Substitutions in a minibinder against phage shock protein A

The surface this binder covers is mostly helical, mixing hydrophobic side chains with charged and polar ones, and takes in a loop near the target's N-terminus. It belongs to phage shock protein A (PspA) from Thermoanaerobacterium.

Target sequence, possibly one domain of the protein: MSLVKRISNIFKAKANDIVEKMEDPEDTLNYSLVEMRENLSKIKKSMLDVATLKKKLENELSDINIKISEYEKNAELALESGREDLAKASIQNKNDLIEKKTNLESQIKSIEEQLMNIEKSKEQMEDNLIKLQSKKEELITMKKVSDAQVMIKETLTGIANDTTDLGERIRNAEEKIKEKYAKSQAIDYMVDEGMLDNILDDGDNVEKELKEIEKQKRAEEEFEELKKRVAAKNQAIKE

Starting minibinder, 69 residues: SEELTKQEKLVLAAYDLALEKGNYSAAIQIQVIYENADDENIEDQLFQLAEKHGLSEEVKKAKEEIYSQ

Modelled complex:
């Protein structure tokens, strides 16, 4: 179970500062995604290198075990033949190999610990990548909403304030835009809490992204139609 | 209403430094690190990010000030 960190709400409250100051959030966040993917690739390469080394040491260990068995057999044969001098030499050779075996086993254990640590780092980076992708979409959406609010205000600055129905339409458009932003925040919270599937596992996240994109396109179309109607009212008033 | 831990203060200091420098990519990644990493790994990931974005010296100074209190 994932626990919500204590200061996460502070970050969500500061999101507006980020949105207002970013000129091109898609490019900025795509660069961050490229960086994370490069780091993940380096981790995967490091894992392969370390696993390859482990296999080489395991093969050496297997060869040493075979040689140890051979020296044991040679020592027995020497004793059966009355050659204690040869039996002692074989035991000495075996003991030298046992020392090498112990060293290899220690090295293999150390490598296994390194692989466990590298795998944990890989899993963390994969989770960070998923979260950054979700944050990118949230901030792009927030930027579009912020830009639309500015365009609405600028359009209306040139219109007389004596049209009562216009004020209500503006507030309704702003409410729809804020609702879309709140939904994006709710989706991000659900991902943070583990309520949604991992993006690597599932078409459900893809389907949700496609539905959100469609909703954004529909909202932009409604805004553009409103902008055209306001512009038409401005021209009719001047005529 | 609870006082922030030293780690939380460090994360917020690094976040604010990134924002002051206009490095919004770093700021967002700091948030992702804090929200996803185990508490014992946060500082390591934070300093790796800071080094990549040229913030190492400022984050080190912030850590020294925070942890000396």
């Amino acid at each position: 179970m994932s626990l919500v960190k204590r200061i996460s709400n502070i970050f969500k409250a500061k999101a507006n500062d980020i949105v207002e100051k970013m000129e091109d959030p898609e490019d900025t966040l795509n660069y961050s995604l490229v960086e994370m993917r490069e780091n993940l690739s380096k981790i995967k390469k490091s894992m392969l290198d370390v696993a390859t080394l482990k296999k080489k040491l395991e093969n050496e260990l297997s060869d040493i075990n075979i040689k140890i068995s051979e020296y044991e057999k040679n020592a027995e044969l020497a004793l059966e033949s009355g050659r204690e001098d040869l039996a002692k030499a074989s035991i000495q050779n075996k003991n030298d190999l046992i020392e090498k075996k112990t060293n290899l086993e220690s090295q293999i254990k150390s490598i296994e610990e390194q692989l466990m640590n590298i795998e944990k780092s890989k899993e963390q980076m994969e989770d960070n990548l998923i979260k950054l992708q979700s944050k990118k979409e949230e901030l792009i959406t927030m930027k579009k909403v912020s830009d639309a609010q500015v365009m609405i205000k600028e359009t209306l600055t040139g219109i007389a304030n004596d049209t009562t129905d216009l004020g209500e339409r503006i507030r309704n458009a702003e409410e729809k835009i804020k609702e879309k932003y709140a939904k994006s925040q709710a989706i991000d919270y659900m991902v943070d809490e583990g309520m949604l599937d991992n993006i690597l596992d599932d078409g459900d996240n893809v389907e949700k992204e496609l539905k959100e994109i469609e909703k954004q396109k529909r909202a932009e179309e409604e805004f553009e139609e409103l902008k055209k109607r306001v512009a038409a009212k401005n021209q009719a008033i001047k005529e | 209403s609870e006082e922030l831990t030293k780690q939380e203060k460090l994360v917020l200091a690094a976040y604010d430094l990134a924002l002051e420098k206009g490095n919004y990519s770093a700021a967002i990644q700091i948030q992702v690190i804090y929200e996803n990493a185990d508490d014992e790994n946060i500082e390591d990931q934070l300093f790796q990010l800071a080094e990549k974005h040229g913030l190492s010296e400022e984050v080190k100074k912030a850590k020294e000030e925070i942890y000396s209190q």

All structures and binding effects here are computed, and would need confirming by experiment. Each candidate makes substitutions in the working design, the best binder so far.

1. Q: What do Q45→F and Q48→M, both in binder helix 3, do for the starting design? A: The modelled interface improves. The starting design has no reliable placement, but now F45 rests against target S121, Q124 and M125, and M48 against target N39. Hydrophobic side chains may cover this surface better than glutamine, though neither substitution is tested alone. Both enter the working design.

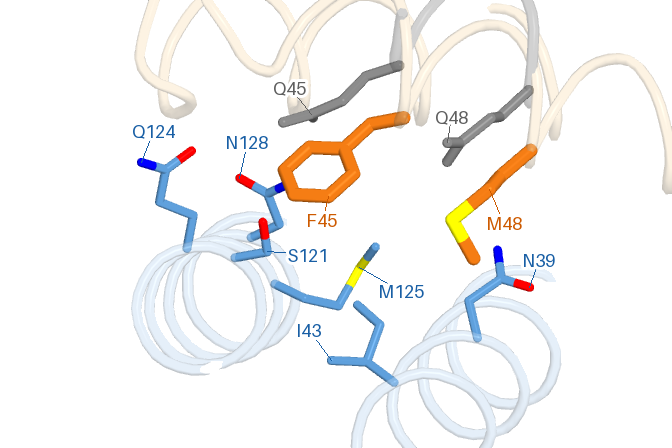
Q45→F and Q48→M near target N39, S121, Q124 and M125, with old side chains gray, new ones orange and target residues blue. In every panel, a dashed line is a polar contact in that particular model; some don't hold up in repeat predictions, and the text doesn't count them.

2. Q: How do Q31→V and E35→Y in binder helix 2 fare? A: Predicted binding is greatly reduced. In the working design, Q31 lies against target F11 and binder E35 hydrogen-bonds to target S8. The candidate cannot be placed reliably, perhaps because valine lacks the reach or tyrosine cannot replace the carboxylate. Neither is kept.

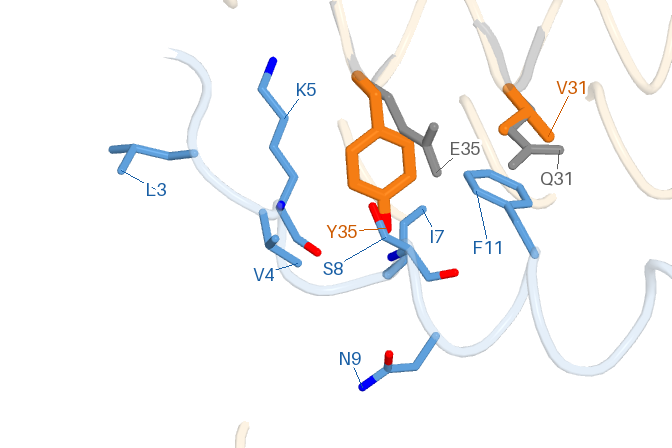
Q31→V and E35→Y overlaid on the earlier pose, near target S8 and F11.

3. Q: What follows from Y34→E in helix 2 with D38→T in the next loop? A: The predicted effect is strongly negative, so the pair is dropped. Y34 nestles against target K5, I7 and F11 and hydrogen-bonds to the target's N-terminal loop, while D38 meets target Q124. The candidate's placement is uncertain. Trading a well-packed ring for a charge is a plausible cause, but threonine may contribute.

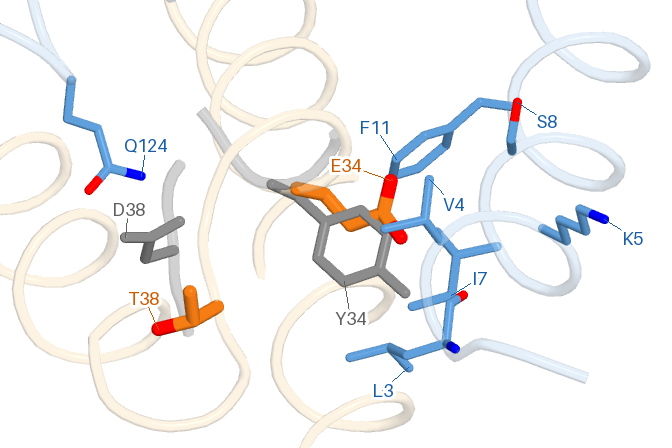
Y34→E and D38→T with target K5, I7, F11 and Q124.

4. Q: Is V32→F in helix 2 expected to help or hurt? A: It is expected to hurt badly. V32 sits among target N128, K131 and L132, and with phenylalanine no dependable binding arrangement emerges. The space probably cannot take a ring, and valine stays.

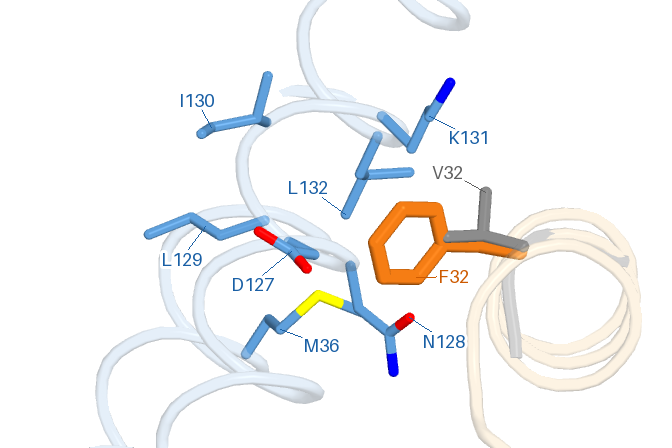
V32→F overlaid on the earlier pose, near target N128, K131 and L132.

5. Q: What about N36→W, at the end of helix 2? A: The modelled interface deteriorates sharply. N36 contacts target D127, N128 and K131, hydrogen-bonding to N128. Tryptophan leaves the binder's position unresolved, suggesting that this polar patch suits a compact amide. Asparagine remains.

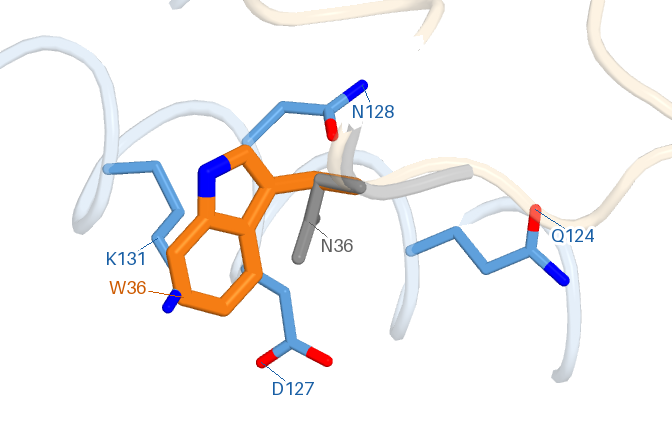
N36→W overlaid on the earlier pose, near target D127, N128 and K131.

6. Q: How does D39→E in helix 3 compare? A: Predicted binding is much reduced, and aspartate is retained. D39 forms a salt bridge with target K5. Glutamate keeps the charge and adds just a methylene, yet the candidate has no clear placement. Geometry may matter, but the contacts do not explain so large an effect.

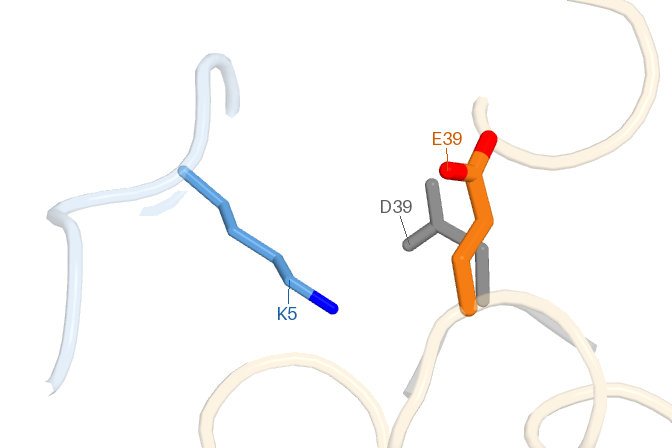
D39→E overlaid on the earlier pose, beside target K5.

7. Q: What happens with E2→Y in the binder's opening loop and Y15→Q in helix 1? A: Together they are expected to hurt considerably, and are set aside. E2 only grazes target R6, whereas Y15 leans on target F11 and K14. The candidate finds no convincing position. Losing the Y15 ring seems the likelier cause, though it is not isolated.

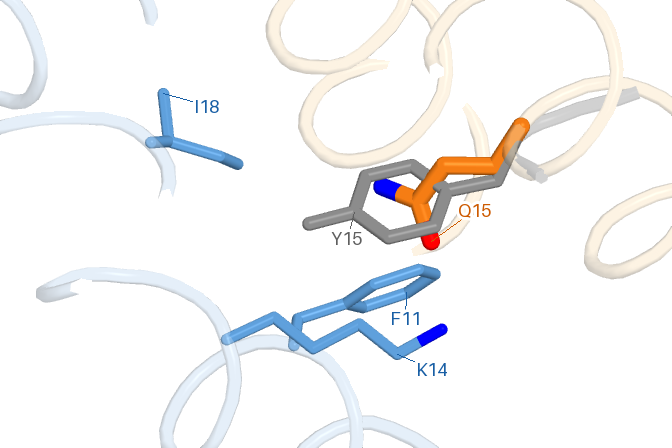
Y15→Q overlaid on the earlier pose, near target F11, K14 and I18.

8. Q: What does L12→F in helix 1 do? A: It has a large negative predicted effect. L12 fits against target I7 and I10, and phenylalanine makes the placement unreliable. Both side chains are hydrophobic, so size or shape presumably matters. Leucine stays.

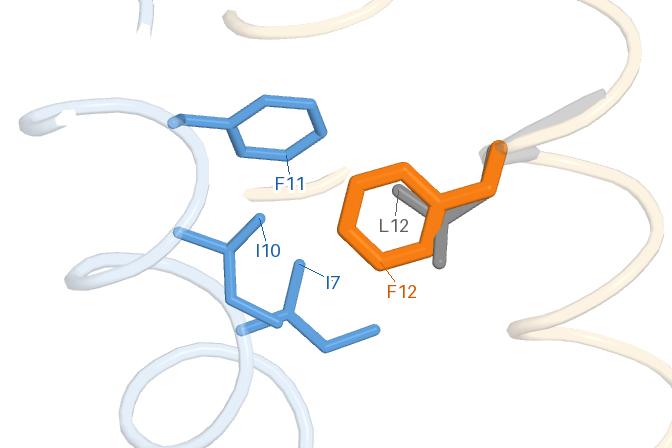
L12→F with target I7, I10 and F11.

9. Q: How does N41→F in helix 3 fare? A: Predicted binding is greatly improved. Asparagine only brushes target S121 and Q124, while phenylalanine lies across both and target K120, probably covering the carbon portions of these polar side chains. Elsewhere, binder S25 gains a hydrogen bond to target E35, and binder E35 gains contact with target F11. F41 joins the working design.

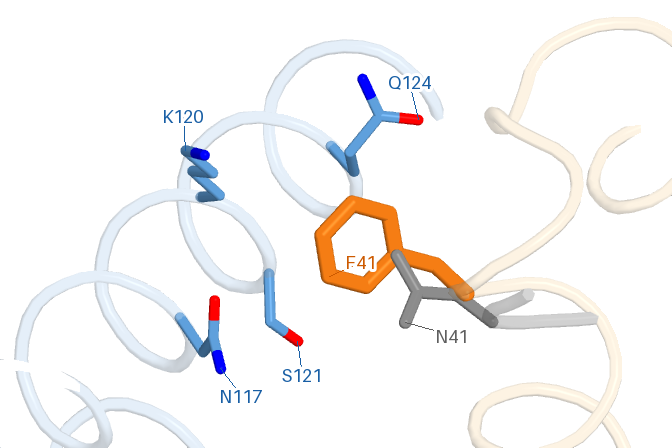
N41→F with target K120, S121 and Q124.

10. Q: What comes of L4→T in the opening loop with F45→L in helix 3? A: The modelled interface deteriorates markedly, and neither is kept. Position 4 is marginal before and after, but L45 only skims target Q124, M125 and N128, losing the close fit of F45. Binder M48 trades target K42 for M125, and binder L19 and Q29 lose target K14 and M36, respectively. The missing ring is the likelier cause, although threonine cannot be excluded.

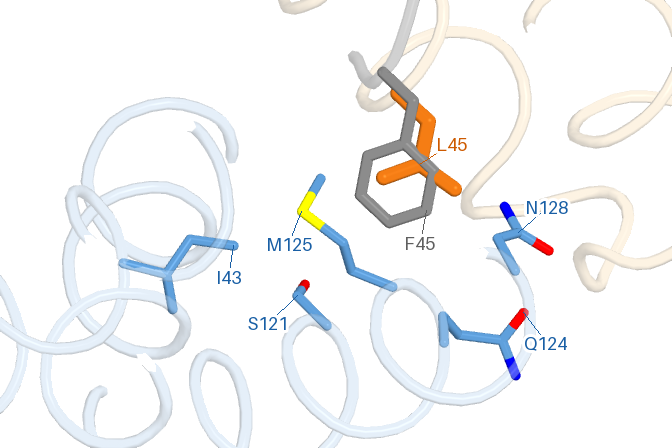
F45→L with target S121, Q124, M125 and N128.

11. Q: What is the effect of A37→Y, in the loop between helices 2 and 3? A: It is expected to hurt severely. Alanine lightly touches target Q124 and N128, and with tyrosine the binder cannot be positioned with confidence. There may be too little room for a ring, and the substitution is dropped.

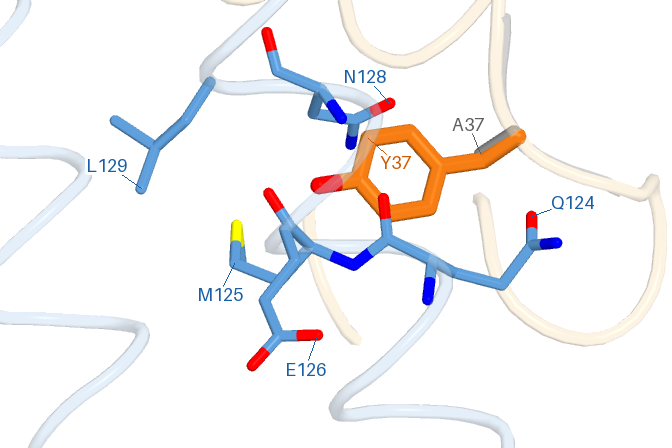
A37→Y overlaid on the earlier pose, near target Q124, M125 and N128.

12. Q: And L4→F, in the opening loop? A: Predicted binding is essentially unchanged. Leucine grazes target R6 and I7, while phenylalanine settles more fully against I7. That extra contact apparently adds little, and the working design keeps leucine.

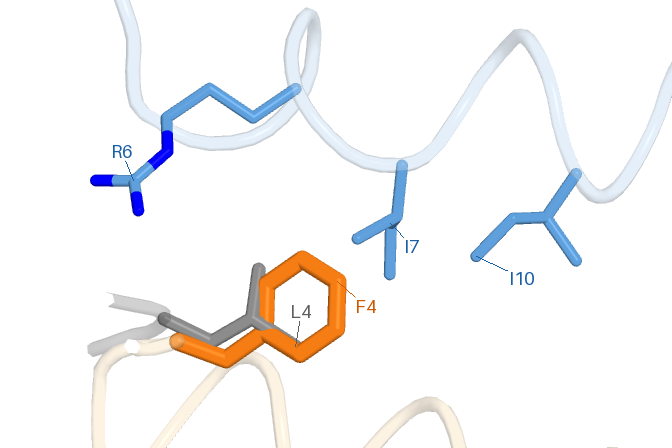
L4→F with target R6, I7 and I10.

13. Q: What does A37→S do in the loop after helix 2? A: The predicted effect is positive. Where alanine makes only glancing contact, serine hydrogen-bonds to target N128 and, through its backbone, to target K5. Binder N36 gains a hydrogen bond to the target D127 backbone, while binder D38 loses one to target Q124. A small hydroxyl group seems to suit this spot better than tyrosine's bulk. S37 is carried forward.

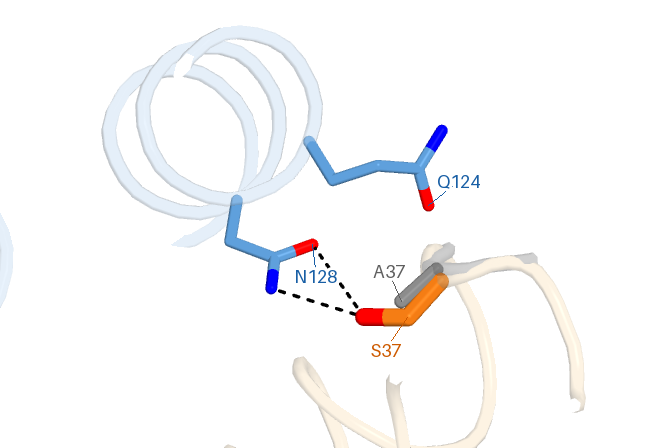
A37→S with target Q124 and N128.

14. Q: How do N36→D in helix 2 and E40→Q in helix 3 fare? A: Predicted binding is sharply reduced, so both are discarded. D36 still touches target K131 but lacks asparagine's hydrogen bonds to target N128 and the D127 backbone. Binder K52 also loses its packing against target E38. Position 40 has no persistent contact either way, which points tentatively to the lost amide donor at 36.

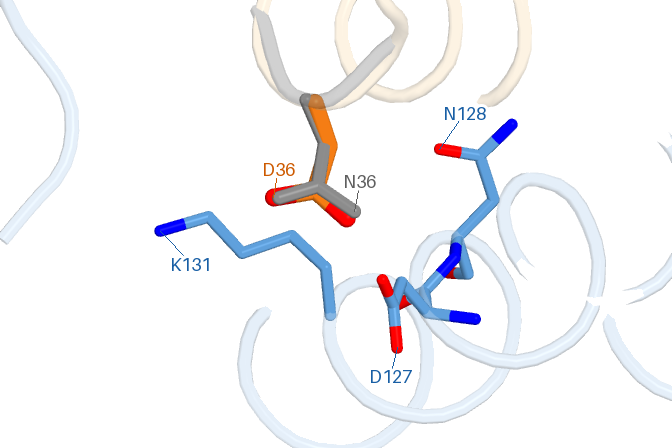
N36→D with target D127, N128 and K131.

15. Q: What about E8→W in binder helix 1 with E35→T in helix 2? A: The modelled interface deteriorates greatly. E8 forms a salt bridge with target R6 and touches I7, while binder E35 hydrogen-bonds to target S8 and touches F11. Without these glutamates, no trustworthy placement appears. Either substitution could be responsible, and neither is adopted.

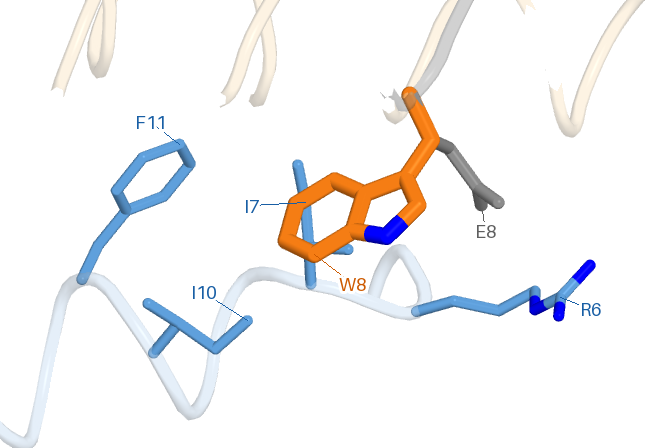
E8→W overlaid on the earlier pose, near target R6 and I7.

16. Q: Is F41→D in helix 3 expected to help or hurt? A: It is expected to hurt. Aspartate hydrogen-bonds to target S121 but gives up the ring's contacts with target K120 and Q124, and binder I28 loses target M22. Broad coverage appears to be worth more here than a hydrogen bond, and F41 stays.

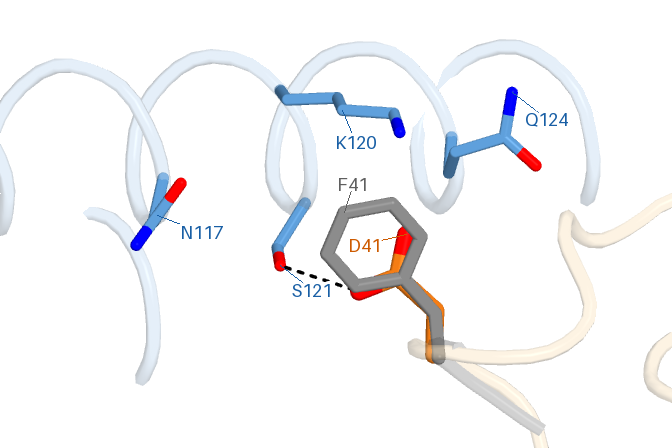
F41→D with target K120, S121 and Q124.

17. Q: What results from E8→D in helix 1? A: It leaves predicted binding about unchanged. The shorter acid keeps the salt bridge to target R6 and contact with I7, which may explain the tolerance, although backbone-mediated hydrogen bonds from binder E3 to target R6 and binder Y34 to target I7 disappear. The working design retains E8.

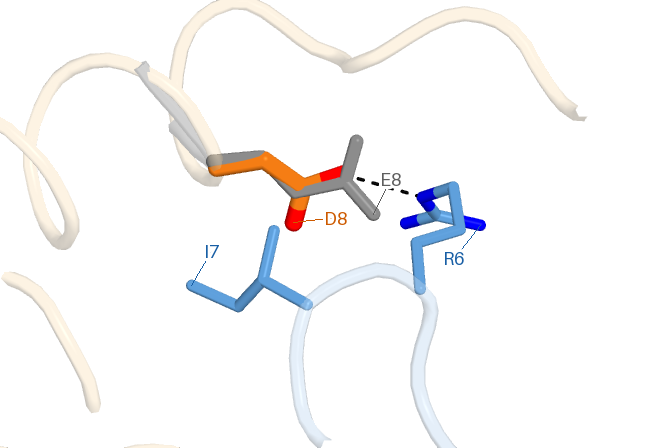
E8→D with target R6 and I7.

The best design overall carries A37→S, N41→F, Q45→F and Q48→M, and has a confidently modelled interface with predicted binding far better than at the start.

Final sequence: SEELTKQEKLVLAAYDLALEKGNYSAAIQIQVIYENSDDEFIEDFLFMLAEKHGLSEEVKKAKEEIYSQ

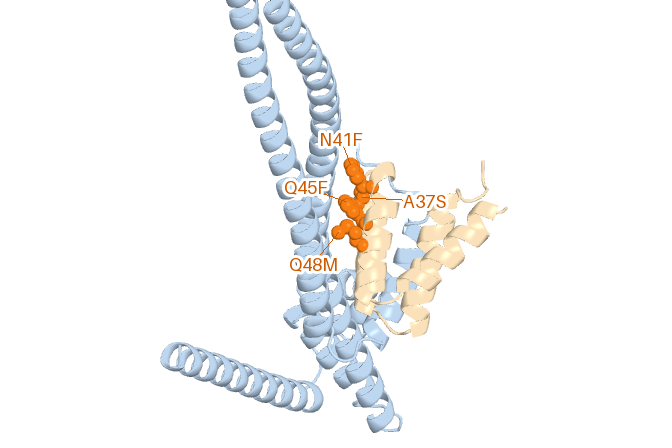
The final complex, with the target pale blue, the binder pale orange and side chains that differ from the start as orange spheres.

Against this target, the predictions favor a hydrophobic face on binder helix 3: aromatic rings at 41 and 45 over target K120, S121, Q124 and M125, accompanied by methionine at 48 beside target N39, K42 and I43. They also favor keeping binder L12, Y15 and Y34 around target I7, I10 and F11, though the tyrosines are tested only in paired substitutions.

The preferred polar contacts come from an amide at binder position 36 and serine at 37 for target N128, aspartate at 39 for target K5, either acid at 8 for target R6, and probably glutamate at 35 for target S8. The predictions argue against bulky aromatics at binder positions 12, 32, 36 and 37, a longer acid at 39, and small polar side chains at 41.